A tryptophan at the very end of the chain is the most distinctive residue of this site on an HNH domain-containing protein, which also offers loops rich in proline and other nonpolar residues. The binder is a nanobody, numbered sequentially along its chain. All structures and binding outcomes here come from computation, not experiment.

Target: MPFTETHAAKQLRKQTRREYREQNLPCWLCAQPIDYLAPPNTPNALDIDHAISTKQRPDLELDPTNFRPAHVSCNRARKDNPPHPPLGQNSRRW

Starting nanobody: QVQLQESGGGLVQAGGSLRLSCAASGNISSLYFSGWYRQAPGKEREFVAGIVGDNINYADSVKGRFTISRDNAKNTVYLQMNSLKPEDTAVYYCAAIDFLLARRYWGQGTQVTVSS

Here is the predicted structure of the unmutated complex.
């Protein structure tokens, strides 16, 4: 499970979804738009992802700094491979 | 603050090429490039090409003609546009995202005009 089912965790997911929708943030895995109106768990719908997997850092499961917007389909295909780091860090050149 | 500086637009004949650049500066330690969008007159801004981390995607209308890339040492993302068509005429915008702040940033846009 990517999130626990406590009331606090559900409220955090709601707030995060609202923020992502307000800014119309794209999928962090494929860069294409997310359909924020799609039914839950459909391929183009939002699935809140973790930048560092909960297997590696269970203490960050509910840390909002570790949340990322993704398509359901893209998250399922990722297989825990992290994307490139942010701009201010050393990273591989393309 | 975060600044995105676009360059490389201009006037080009159909079949020609242009290379757009977008350099990021300012408080960018948590910033990701998201890619390139474009807006033709009277139309909504549309996705062209995306690059987030190692993941690259293109709109169907530009696949095989446009290539997105990045140079992390220069904090710059590029769009190489080949085989340009008049329908590619638009203002092109680069975009970046701070996921910690849940905020999207846009460049000022650069005009690309493809004449027949």
């Amino acid at each position: 499970m990517p999130f626990t089912e406590t009331h606090a965790a559900k409220q955090l997911r709601k707030q995060t979804r609202r923020e992502y929708r307000e800014q119309n943030l794209p999928c962090w895995l494929c860069a294409q738009p997310i359909d924020y109106l799609a039914p839950p768990n459909t391929p183009n719908a939002l699935d809140i992802d973790h930048a560092i997997s909960t297997k590696q850092r269970p203490d960050l499961e509910l840390d909002p700094t570790n949340f990322r917007p993704a398509h359901v389909s893209c998250n399922r295909a990722r297989k825990d491979n992290p994307p490139h780091p942010p701009l201010g860090q050393n990273s591989r050149r393309w | 603050q975060v600044q995105l500086q676009e360059s490389g637009g201009g006037l080009v004949q159909a079949g020609g090429s242009l290379r757009l650049s977008c350099a990021a500066s300012g408080n960018i330690s948590s910033l990701y490039f998201s890619g390139w969008y474009r807006q033709a007159p009277g139309k909504e801004r549309e996705f062209v090409a995306g690059i987030v981390g190692d993941n690259i995607n293109y709109a169907d209308s530009v696949k095989g003609r446009f290539t997105i890339s990045r140079d992390n040492a220069k904090n710059t993302v590029y769009l190489q546009m080949n085989s340009l068509k008049p329908e590619d005429t638009a203002v092109y915008y680069c975009a970046a995202i701070d996921f910690l702040l849940a905020r999207r940033y846009w460049g000022q846009g650069t005009q690309v005009t493809v004449s027949s």

At the start, the nanobody's CDR2 lies along target residues W28 to Q32, its CDR3 reaches from Y20 to P69, and its framework meets that terminal tryptophan, W94. Each candidate mutates the best design so far and is compared with it.

What does A102R+R103N do in CDR3? It is predicted to impair binding. A102 rested against target Y20, while R103 only grazed target Q23 and L25. Arginine may be too large beside Y20, but the candidate has no reliable pose to show which mutation matters.

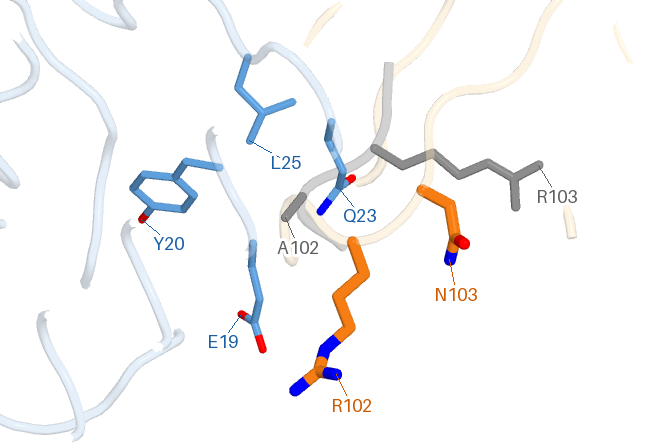
A102R+R103N near target E19, Y20, Q23 and L25, with old side chains gray, new ones orange and target residues blue. In every panel, a dashed line is a polar contact in that particular model; some don't hold up in repeat predictions, and the text doesn't count them.

How does S30N+F99N fare? Predicted binding suffers. S30 in CDR1 had no stable contact, but F99 in CDR3 sat against target W28, R68 and P69. The model cannot place this candidate with confidence, and replacing a broad aromatic ring with a small polar amide is the likelier cause.

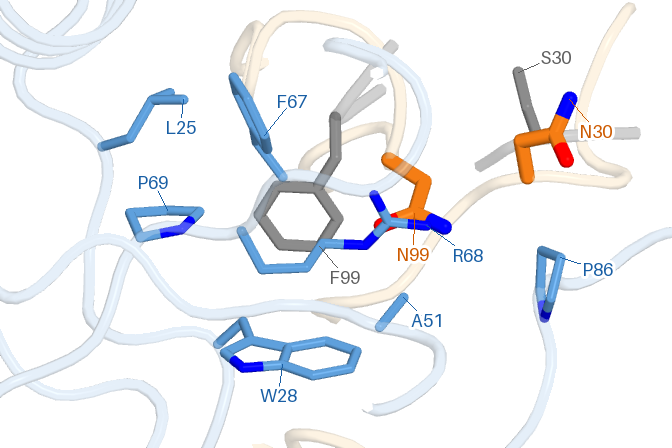
S30N+F99N laid onto the earlier pose, near target W28, R68 and P69.

What about N57L+R104N? The pair is expected to impair binding. N57 in CDR2 hydrogen-bonded to the backbone of target C30, which a leucine side chain cannot do. R104 in CDR3 bonded to target Q23 and N24. With no dependable pose, their effects cannot be separated.

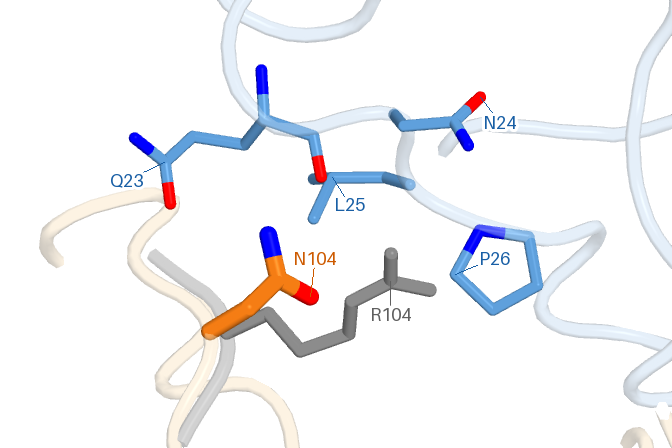
R104N laid onto the earlier pose, near target Q23 to P26.

What follows from I28P+G53L+N55G+N57D? Binding is again predicted to be impaired, and the pose is uncertain. I28 in CDR1 and G53 in CDR2 had no regular partners, whereas N55 and N57 bonded to the backbone of target L29 and C30. Glycine removes one amide and aspartate lacks a side-chain donor, which may loosen that grip.

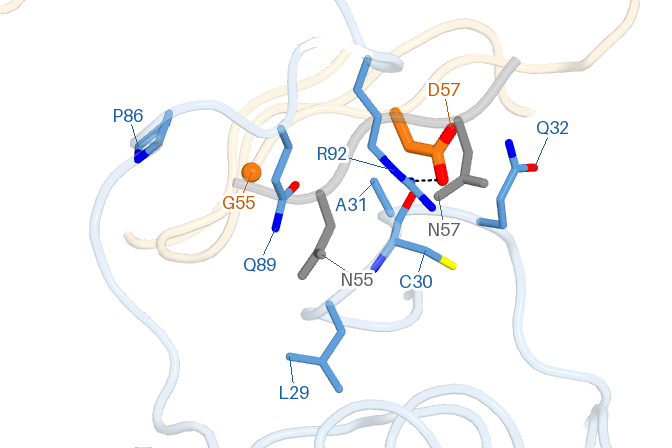
N55G and N57D near target L29, C30, A31 and Q32.

And G53R+N57Q? These CDR2 mutations impair modelled binding, leaving no trustworthy pose. Glutamine keeps the amide that reached target C30 but lengthens its stalk, and arginine adds bulk and charge where glycine made no lasting contact. Either could be responsible.

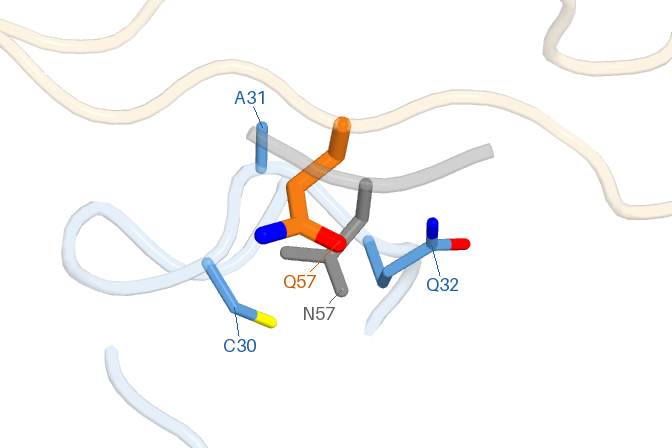
N57Q near target C30, A31 and Q32.

What happens with L100W? The prediction is impaired binding. L100 in CDR3 leaned on target T65, and with tryptophan there the complex no longer settles convincingly. This spot probably suits a compact aliphatic side chain better than a large double ring.

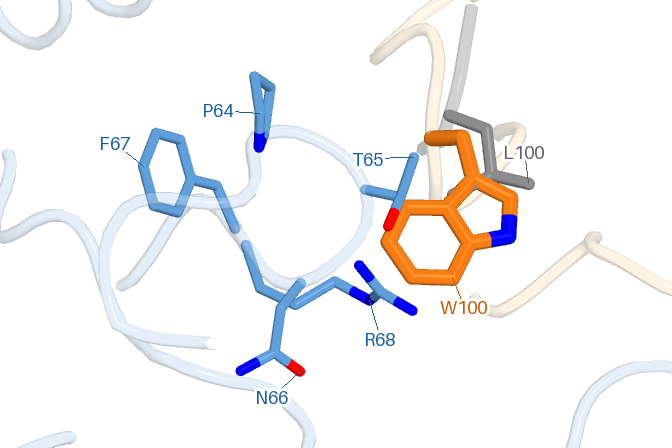
L100W laid onto the earlier pose, near target P64 to R68.

How does V52P compare? It is predicted to improve binding and becomes the best design so far. In CDR2, valine touched target W28 and A31, while proline lies along L29, C30 and A31. N55 loses its hold on target L29, so a closer fit or a stiffer loop may outweigh that hydrogen bond.

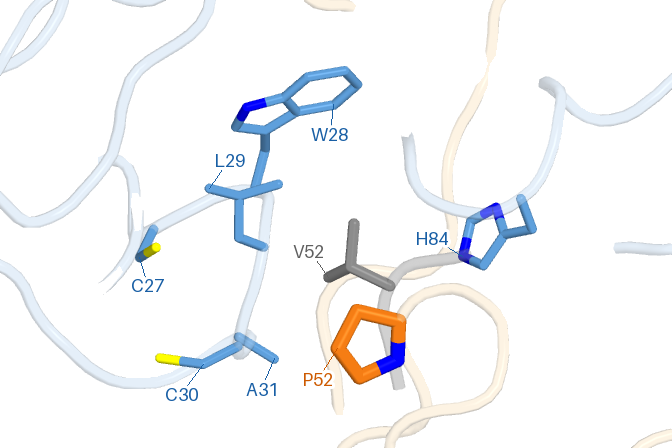
V52P near target W28, L29, C30 and A31.

What does F99L+R104G bring? Computed binding is impaired. L99 keeps target W28 and R68, adding a backbone hydrogen bond to R68, but loses P69. G104 keeps its backbone bond to target Q23 but loses N24. The nanobody shifts, gaining framework contacts around target P26, A31 and P33 while I97 leaves target L25 and P26 and V77 leaves W94. The smaller side chains may hold CDR3 less securely.

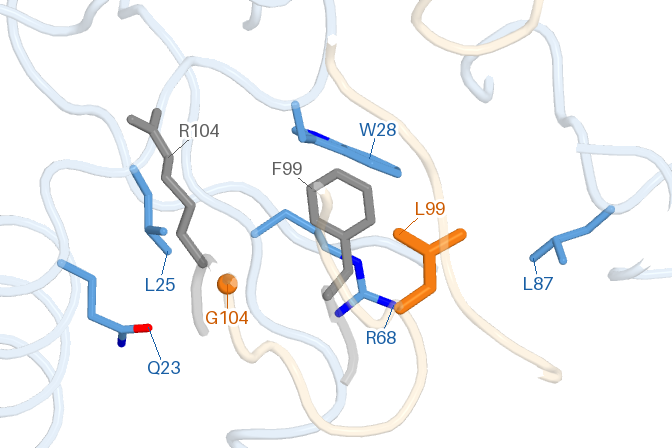
F99L+R104G, with the old binder laid onto the new pose, near target Q23, W28 and R68.

Where does G53F+L100I lead? Predicted binding improves, and both mutations are kept. Where glycine offered no side chain, F53 meets target W28, L29 and R92, and I100 retains target T65. The binder's Y32 and A96 also gain target R93 and W94, respectively. The new ring plausibly fills a nonpolar gap, though neither mutation is tested alone.

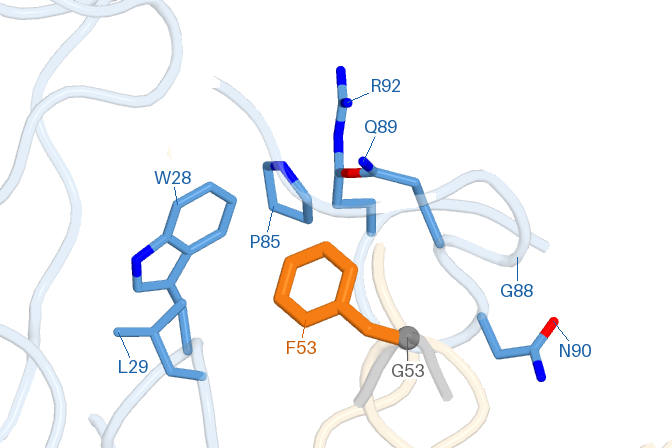
G53F near target W28, L29 and R92.

What comes of S34T+D54K+N57M+Y58L? The set is predicted to impair binding greatly. M57 only brushes target C30, losing the hydrogen bond. Positions 34 in CDR1 and 54 and 58 in CDR2 had faint contacts that now dwindle or vanish. The pose moves, and framework residues L4, C22 and A24 release target W94, a loss that cannot be assigned to one mutation.

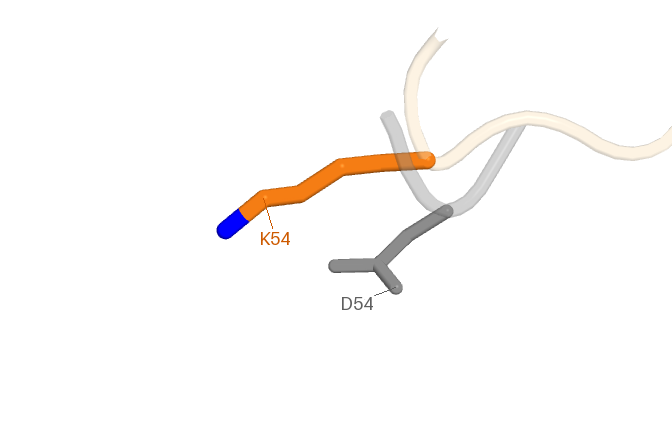
D54K, with the old binder laid onto the new pose and no target residue close enough to draw.

What about S34R alone? It sharply impairs predicted binding. Serine lightly touched target P26 and A31, but arginine finds no stable partner. The nanobody shifts, and new contacts with target C30 to Q32 come with the same framework loss at W94. A lightly touching residue may still occupy a space too tight for anything larger.

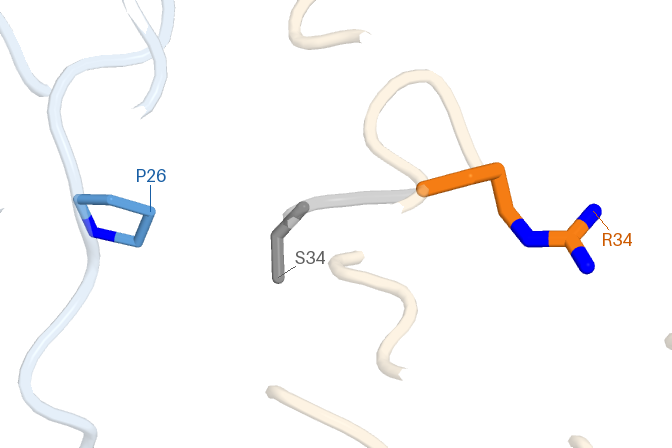
S34R near target P26.

How does Y32M+P52V+R103K+R104M turn out? It improves modelled binding and is carried forward whole. M32 in CDR1 only skims target R68 and R93, where tyrosine pressed on R92 and R93. The restored V52 trades target L29 for W28, and K103 stays marginal. M104 keeps the backbone bond to target Q23, loses the one to N24, and moves from P26 to L25. The binder's F33 leaves target W94 for P26 and A31, while S34 gains W94. Better nonpolar packing may explain the gain, but no mutation is isolated.

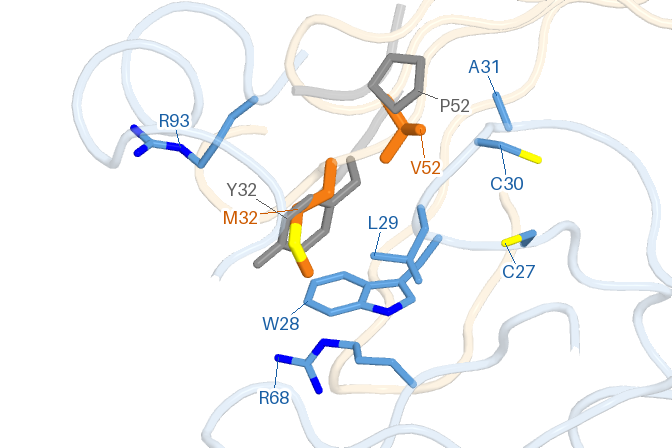
P52V and Y32M near target W28, C30, A31, R68 and R93.

What is the effect of L31W+N55R+N57P+Y58F? A large impairment of binding is predicted. L31 in CDR1 lay against target W94, but W31 has no settled contact. R55 and P57 lose the backbone bonds to target L29 and C30, and F58 drops a faint touch on target Q32. In the shifted pose, A24 and S34 also lose target W94, so both anchoring regions appear disturbed.

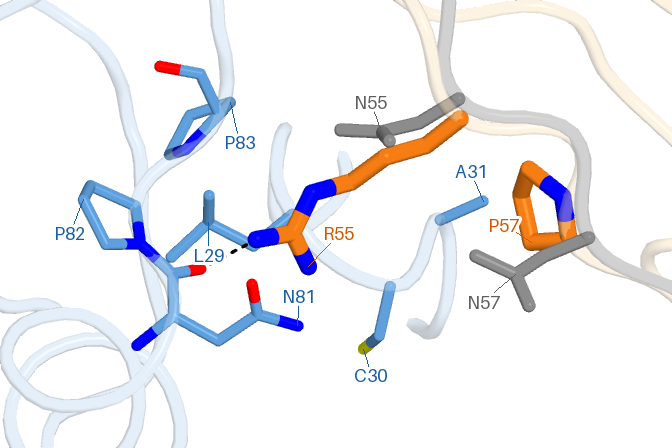
N55R and N57P, with the old binder laid onto the new pose, near target L29, C30 and A31.

What does G50D do? It is expected to impair binding severely. G50 in CDR2 just reached target A31, and the aspartate version has no credible pose. A carboxylate beside that methyl group would probably be crowded and without a polar partner.

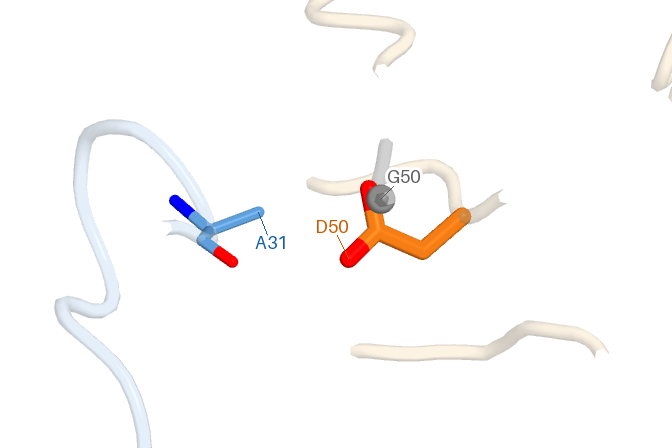
G50D near target A31.

And I97A? This CDR3 mutation improves predicted binding and is retained. Isoleucine covered target L25 and P26, whereas alanine hardly reaches L25. F99 now takes up both residues and M104 gains P26, although the binder's L31 loses target W94. Trimming one side chain seems to let its neighbours settle closer.

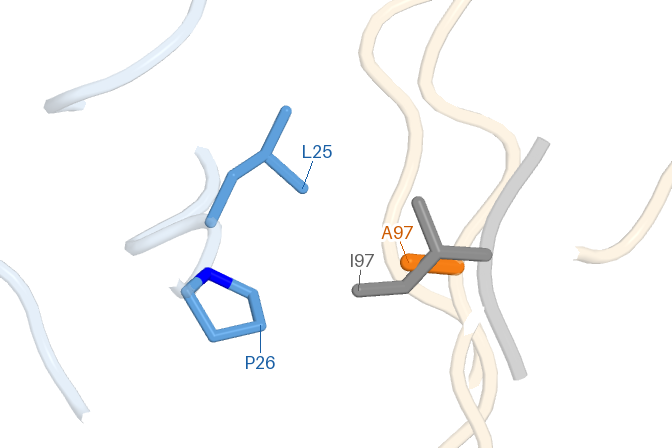
I97A near target L25 and P26.

How does F99V fare? Binding is predicted to be impaired. Phenylalanine spanned target L25, P26, W28, R68 and P69, but valine keeps only the latter two, and a new contact between M32 and target R68 does not compensate. As with asparagine and leucine here, the replacement seems too small to bridge the patch.

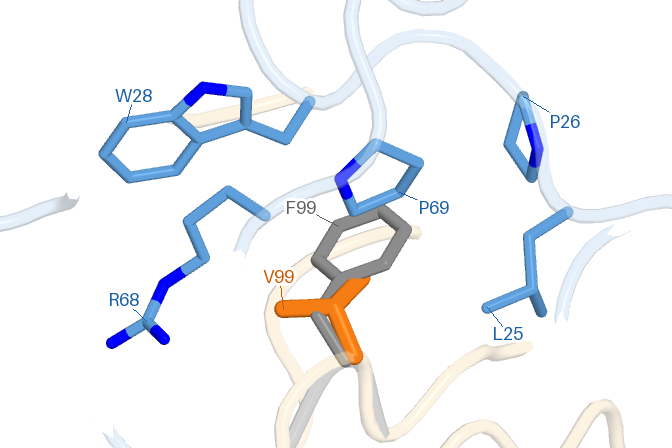
F99V near target L25, P26, W28, R68 and P69.

The overall best design carries Y32M+G53F+I97A+L100I+R103K+R104M. It has a confidently modelled interface and is predicted to bind far better than the starting nanobody.

Final nanobody: QVQLQESGGGLVQAGGSLRLSCAASGNISSLMFSGWYRQAPGKEREFVAGIVFDNINYADSVKGRFTISRDNAKNTVYLQMNSLKPEDTAVYYCAAADFILAKMYWGQGTQVTVSS

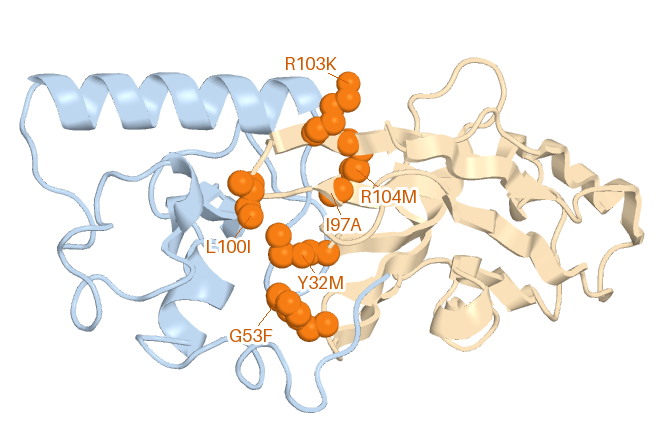
The whole final complex, with the target pale blue, the binder pale orange and side chains that differ from the start as orange spheres.

For this target, the predictions favor nonpolar packing around W28 and W94, supported by backbone hydrogen bonds. On the binder, phenylalanine at 99 bridges target L25, P26, W28 and the R68–P69 strand, while another at 53 meets W28, P83, H84 and R93. Valine or proline suits 52, a compact aliphatic residue suits 100 against target T65, and methionine at 104 can cover target L25 and P26. The binder's L4, A24, S34 and V77 hold target W94.

The predictions also favor asparagines at binder positions 55 and 57, facing the target's L29–C30 backbone, although these were only ever replaced alongside other mutations. Positions 34, 50 and 97 do best small. The changes to avoid are bulk or charge at 34 and 50, tryptophan at 100, a smaller side chain at 99, and anything that pulls the framework off target W94.